# Varying a minibinder against cytochrome c

The target was cytochrome c from Gammaproteobacteria.

Target sequence: MKTSIVVPLLLLLFVFNLQADWREESEPSDQLENLVKLVPGTSHWMFEIGERYKNLYWAAKQGRWEFAQYQVEEIEKLIKVVQLARPKRAETAQEFIETGLPAISDGVESRNWDDFKPAFVKLNQACMTCHGKNDHAFITLPVEPLSASSPVLNLPE

Starting binder sequence: SAFDKLSKDDQFIVQNTVKSQAIADDVDLSKEQLEKVQDELAEYIDDNGKALDAAKALIEKAKQ

Folding the sequences together gives this model.
Amino acid sequence: MKTSIVVPLLLLLFVFNLQADWREESEPSDQLENLVKLVPGTSHWMFEIGERYKNLYWAAKQGRWEFAQYQVEEIEKLIKVVQLARPKRAETAQEFIETGLPAISDGVESRNWDDFKPAFVKLNQACMTCHGKNDHAFITLPVEPLSASSPVLNLPE
Amino acid sequence: SAFDKLSKDDQFIVQNTVKSQAIADDVDLSKEQLEKVQDELAEYIDDNGKALDAAKALIEKAKQ
Repeated sequence: MKTSIVVPLLLLLFVFNLQADWREESEPSDQLENLVKLVPGTSHWMFEIGERYKNLYWAAKQGRWEFAQYQVEEIEKLIKVVQLARPKRAETAQEFIETGLPAISDGVESRNWDDFKPAFVKLNQACMTCHGKNDHAFITLPVEPLSASSPVLNLPE
Repeated sequence: SAFDKLSKDDQFIVQNTVKSQAIADDVDLSKEQLEKVQDELAEYIDDNGKALDAAKALIEKAKQ
């Protein structure tokens, strides 16, 4: 009789001590459910886009056109991530890709500040249009960023 | 006015377009000049490419 009661209690304690790490030991369907919950929202991707927006301006202003081109390419990639990760943003993200990115890509390719600056204003407008259409008009971007995100762009001349 | 008839989102878009263009052109607009430019620009809301070109010209006109 004692062995009957003791064995079930030990199994219960053993089960409690098996704290599974869902990343390693859960069923694939439960792992996928958790991964879906962990997919970052638009604001996560927009944080990096905002940093690259500032770097783009200052790279171009300093004549670092290869670095400016890199920022444009990475902004495009991140907008496409938003488009995939958040389907309700997909239509306005596509409008941004079509209306905002060609002008800034041409501005960077010109390797000329006087062509770049008007293109950067168009980029700002495209950013703010998407924010307005998504009920996020309170999120604004400066037309003339005060500083870059990259430390090397903030070095003295 | 054409601007007042716009949706809230379209009003924001027009306002940002005028503000960003004025900053880029280093132009200060009075309240009256701003309202005139916004009202005229509201007629371009359906064509963002033309809206940016129009904004520059309308700001220059308002400053004359």

All structures and binding outcomes here were predicted by a model, and none was measured experimentally.

## Helix 3 near target T129

Round 1 made the mutation N48V in the starting binder, which served as the first reference. N48, on helix 3, only grazed target T129. By the model, the variant was about as likely to bind, so the reference stayed. V48 rested against target E95, T99 and T129, and binder T17 gained a backbone hydrogen bond to target Q125, but the added contact brought no evident advantage.

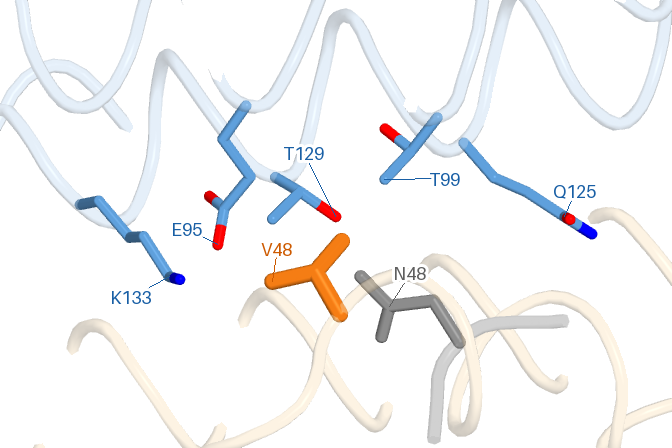
N48V beside target E95, T99 and T129, with the old side chain in gray, the new one in orange and target residues in blue. In every panel, a dashed line is a polar contact in that particular model; a bond that most other predictions lack is treated as absent in the text.

Round 2 paired N48V with G49A. Next to N48 and its slight contact with target T129, binder G49 had no steady partner. The model judged the pair less likely to bind and could not place the binder reliably. Since N48V alone was neutral, alanine appeared to be the liability in this background.

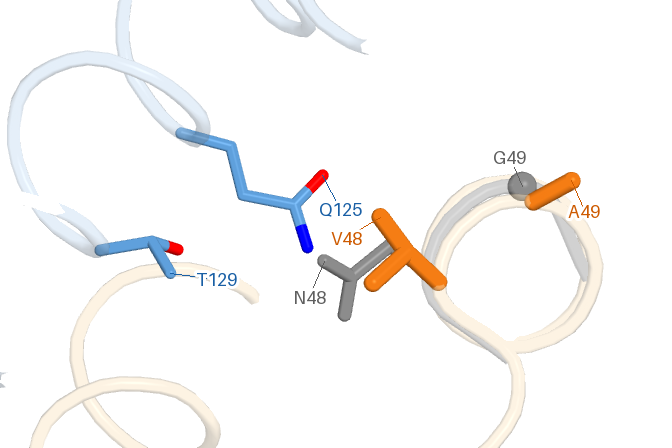
N48V and G49A overlaid on the reference pose, near target Q125 and T129.

Round 3 tried A51F, at a helix 3 position without lasting target contact. Predicted binding became less likely. No dependable complex emerged, leaving no contacts to explain why.

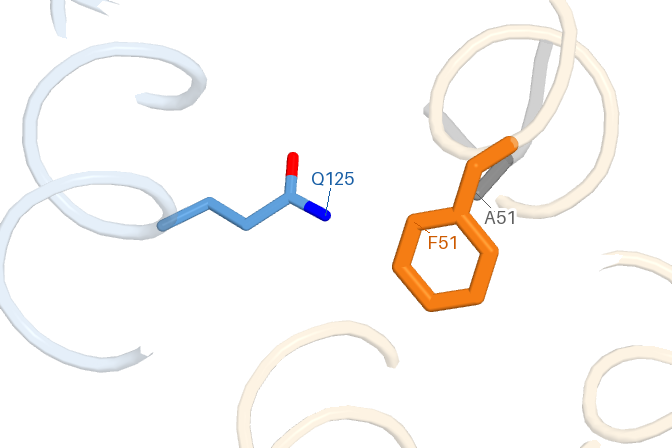
A51F overlaid on the reference pose, near target Q125.

Round 4 combined G49A and A51F, replacing residues that did not consistently touch the target. This variant was less likely to bind, by the model, and its position was uncertain. Neither mutation appeared to compensate for the other.

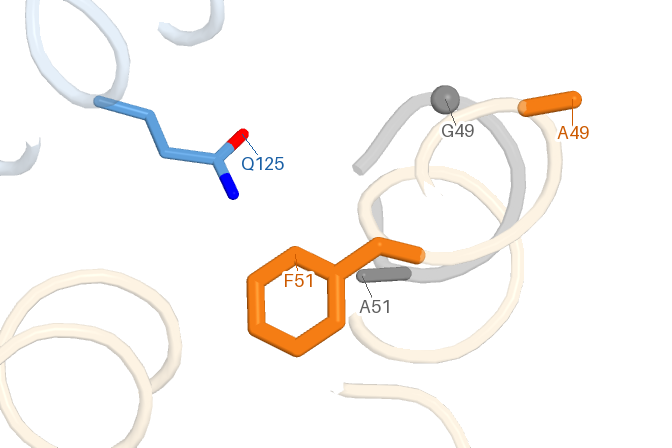
G49A and A51F superimposed on the reference pose, with target Q125.

## Helix 1 near target G132 and D135

Round 5 introduced D9W on helix 1. Binder D9 lay against target G132, close to the like charge of target D135. The model rated binding less likely and found no convincing arrangement. Removing the negative charge was apparently insufficient when the replacement was a bulky ring.

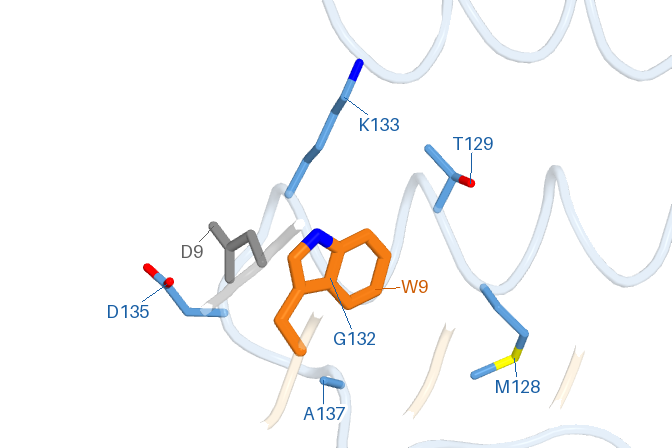
D9W among target G132, K133 and D135.

Round 6 brought together F12M, K31D and N48V. F12 sat against target M128, G132 and A137, K31 on helix 2 had no stable target contact, and N48 brushed target T129. The combination came out less likely to bind in the prediction. With no trustworthy pose, the effects of F12M and K31D could not be separated.

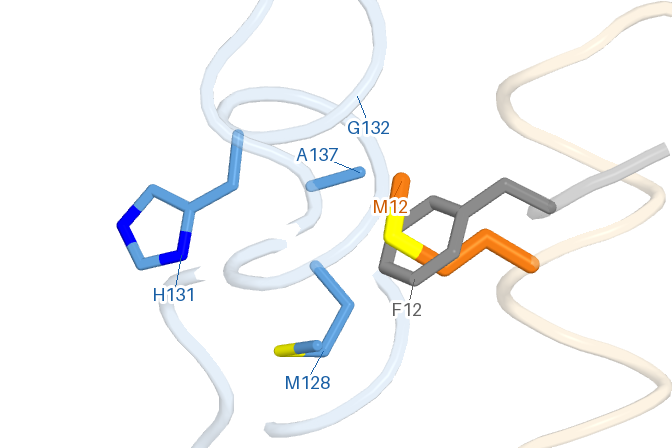
F12M overlaid on the reference pose, by target M128, G132 and A137.

Round 7 made D9N, N48V and G49A. D9 had touched target G132 near D135, N48 had skimmed target T129, and G49 had lacked a partner. By the model, this design was far more likely to bind, and it became the reference.

N9 stayed against target G132 and hydrogen-bonded to its backbone and to target D135. V48 met target E95, T99 and T129, while A49 just reached target T99. Binder T17 added a backbone hydrogen bond to target Q125, and binder L52 reached target A126. Only D9N distinguished this design from round 2, so it made the difference in this background. The likely reason was that a neutral amide of similar size replaced charge repulsion with hydrogen bonding.

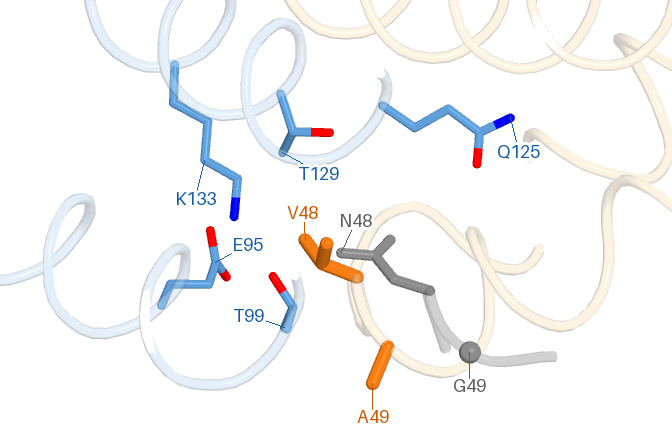
N48V and G49A beside target E95, T99 and T129.

## The surface around target Q125 and the neighboring loop

Round 8 tested S20L. Binder S20 hydrogen-bonded to target Q125 and touched target V143. The variant was far less likely to bind, according to the model, which gave it no settled position. Leucine could not supply the hydroxyl's hydrogen bond and may have been too large for the space.

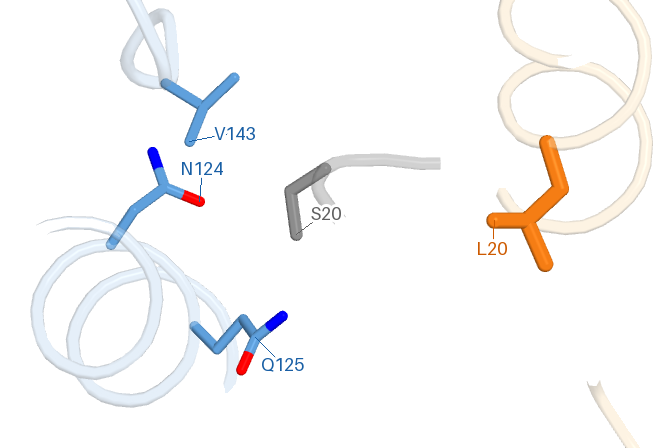
S20L superimposed on the reference pose, near target N124, Q125 and V143.

Round 9 joined N9V with F12S. N9 had bonded to target G132 and D135, and F12 had covered target M128, G132, A137 and T140. Modelled binding became much less likely, with no reliable complex. Losing the amide's hydrogen bonds, the ring's nonpolar surface or both could have been responsible.

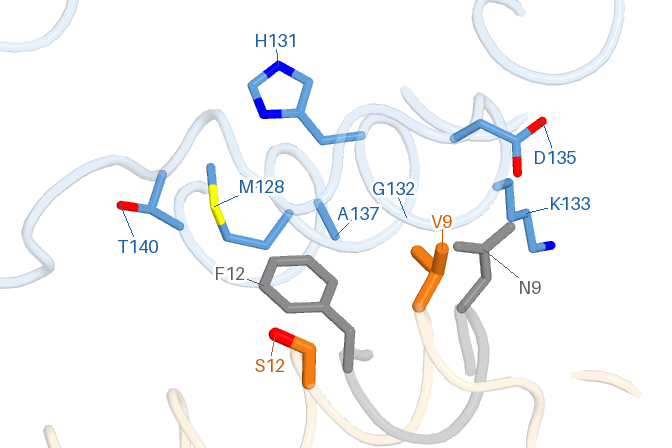
N9V and F12S overlaid on the reference pose, with target M128, G132, D135 and A137.

Round 10 applied S20L, Q21T and V48Y. Binder S20 and Q21 both hydrogen-bonded to target Q125, S20 also met target V143, and V48 lay against target E95, T99 and T129. The model found this variant far less likely to bind and could not position it with confidence. S20L had caused a large drop alone, so little could be learned about its companions.

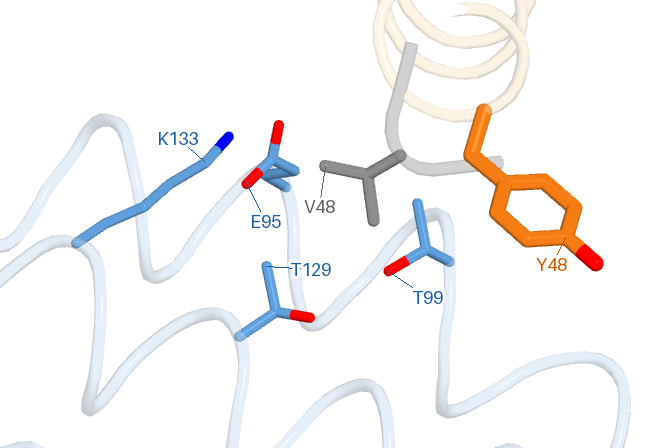
V48Y laid over the reference pose, beside target E95, T99, T129 and K133.

Round 11 combined I23Q and A51F. I23 leaned on target V143, whereas A51 made no persistent contact. The pair was more likely to bind, by the model, and both mutations entered the reference.

Q23 kept the contact with target V143, and F51 lightly touched target T129. Binder L52 gained target T99, while binder N16 lost its hydrogen bond to target N124. Glutamine may have suited a partly exposed edge, but neither mutation was isolated here. A51F had been unfavorable in the starting design, so its effect either depended on context or was outweighed.

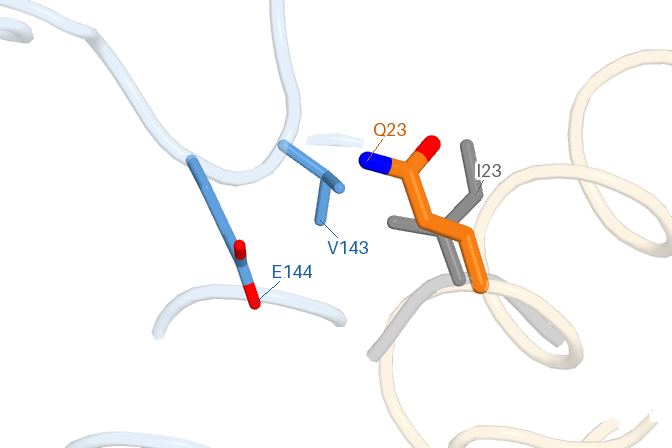
I23Q next to target V143 and E144.

## Helix 1 along target V121 to T140

Round 12 made N9R, T17R and A24V. N9 hydrogen-bonded to target G132 and D135, T17 met target Q125 through packing and a backbone hydrogen bond, and A24 touched target V121. Binding was predicted to be far less likely, and no clear pose resulted. Every replacement was larger, making crowding plausible, although no single mutation could be blamed.

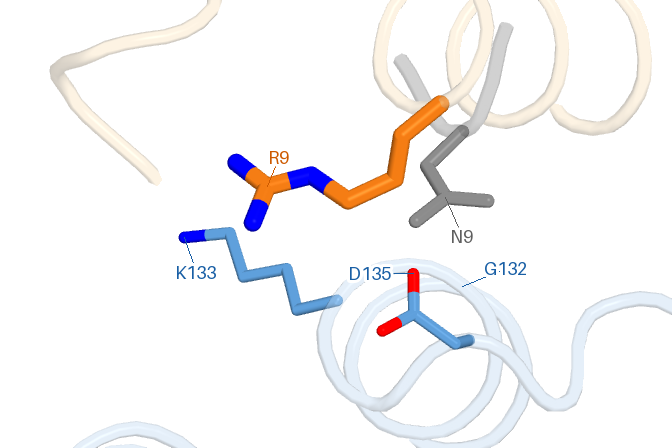
N9R near target G132, K133 and D135.

Round 13 tried F12M alone, replacing the ring that lay across target M128, G132, A137 and T140. The model rated the variant more likely to bind, and it took over as the reference.

M12 settled against target A137 and F138, and binder N16 gained a hydrogen bond to the backbone of target A137. Binder S20 let go of target Q125 and V143. Flexible, nonpolar methionine may have followed the target loop better than a rigid ring. The same mutation had appeared in round 6, a reminder that an unfavorable combination need not rule out each of its parts.

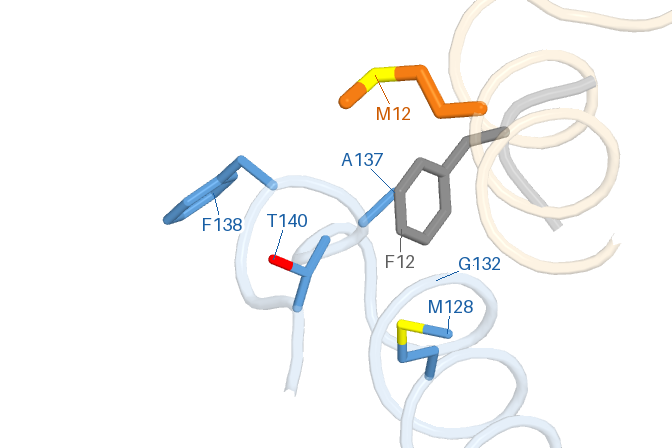
F12M among target M128, A137, F138 and T140.

## Helices 1 and 3 on either side of target T129

Round 14 introduced L52Y. Binder L52 nestled among target T99, K122, Q125 and A126. By the model, the change made binding less likely. Y52 retained target K122, Q125 and A126 but exchanged T99 for T129, which binder V48 no longer touched. The larger ring probably disturbed the neighboring packing.

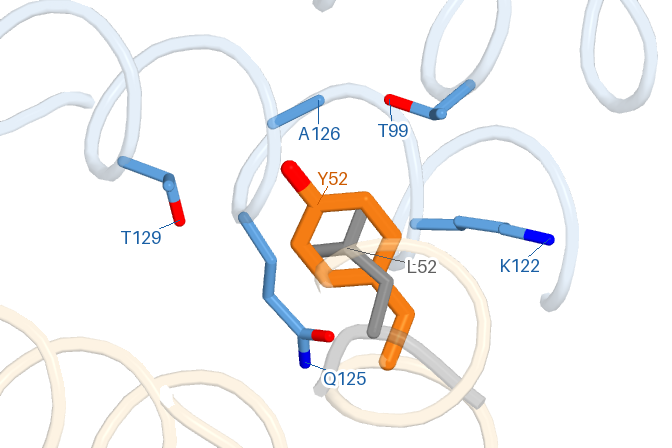
L52Y with target T99, K122, Q125, A126 and T129.

Round 15 combined N16H, Q23I and V48S. N16 touched target M128 and bonded to the backbone of target A137, Q23 met target V143, and V48 contacted target E95, T99, T129 and K133. This design was much less likely to bind in the model's estimate.

H16 kept target M128 but bonded to N124 instead, I23 stayed on target V143, and S48 retained only target E95, with a hydrogen bond. Binder M12 lost target F138. Binder T17 regained its backbone bond to target Q125, and binder S20 left target N124 for Q125 and V143. The new hydrogen bonds seemingly failed to offset what was lost, though the mutations' separate effects were unresolved.

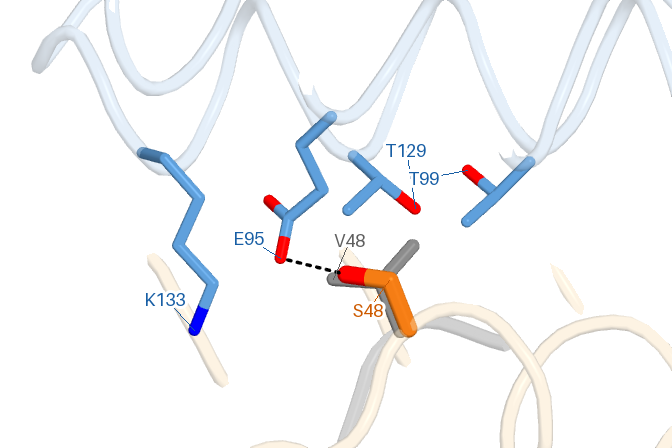
V48S beside target E95, T99, T129 and K133.

Round 16 made Q15Y, T17I and L52V. Q15 had no regular partner, T17 rested on target Q125, and L52 touched target T99, K122, Q125 and A126. The model considered binding far less likely, and the reference stood.

Y15 found no steady contact, I17 remained on target Q125, and V52 reached only target A126 and T129. Binder I13 and V48 lost target T129, while binder N16, A24 and F51 gained packing against target T140, V143 and T129, respectively. Shortening residue 52 may have shifted the helices, but the other mutations could also have contributed.

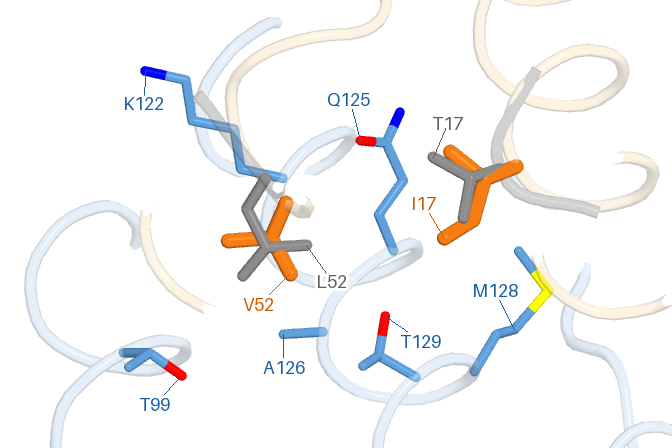
T17I and L52V near target K122, Q125, A126 and T129.

## The interface as a whole

The best design came from round 13 and carried D9N, F12M, I23Q, N48V, G49A and A51F. By the model, it was far more likely to bind than the start, and its interface was confidently predicted.

Final binder sequence: SAFDKLSKNDQMIVQNTVKSQAQADDVDLSKEQLEKVQDELAEYIDDVAKFLDAAKALIEKAKQ

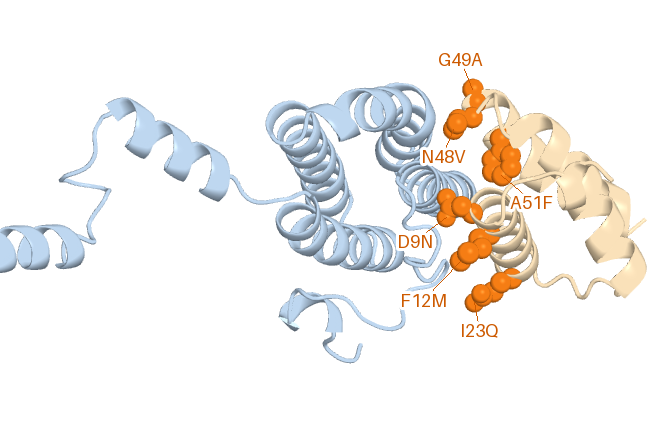
The whole final complex, with the target in pale blue, the binder in pale orange and side chains that differ from the start as orange spheres.

The predictions favored an interface carried by binder helices 1 and 3. On helix 1, they preferred neutral asparagine at position 9 to aspartate or tryptophan, although its bonds to target G132 and D135 were not among the final contacts. Nonpolar packing came from flexible M12 on target A137 and F138, I13 on target T129 and G132, and small A24 on target V121. Polar side chains filled the middle: binder N16, S20 and Q21 hydrogen-bonded to the target's A137 backbone, N124 and Q125, respectively, while binder T17 and Q23 rested on target Q125 and V143.

On helix 3, the favored design placed valine at 48 against target E95, T99, T129 and K133, and leucine at 52 among target T99, K122, Q125 and A126. Binder D53 formed a salt bridge with target K122.

The predictions argued against a negative charge beside target D135, leucine at binder position 20 and tyrosine at 52. Serine at 12 or 48, valine at 52 and larger residues at 17 also looked unfavorable, but were seen only in combinations.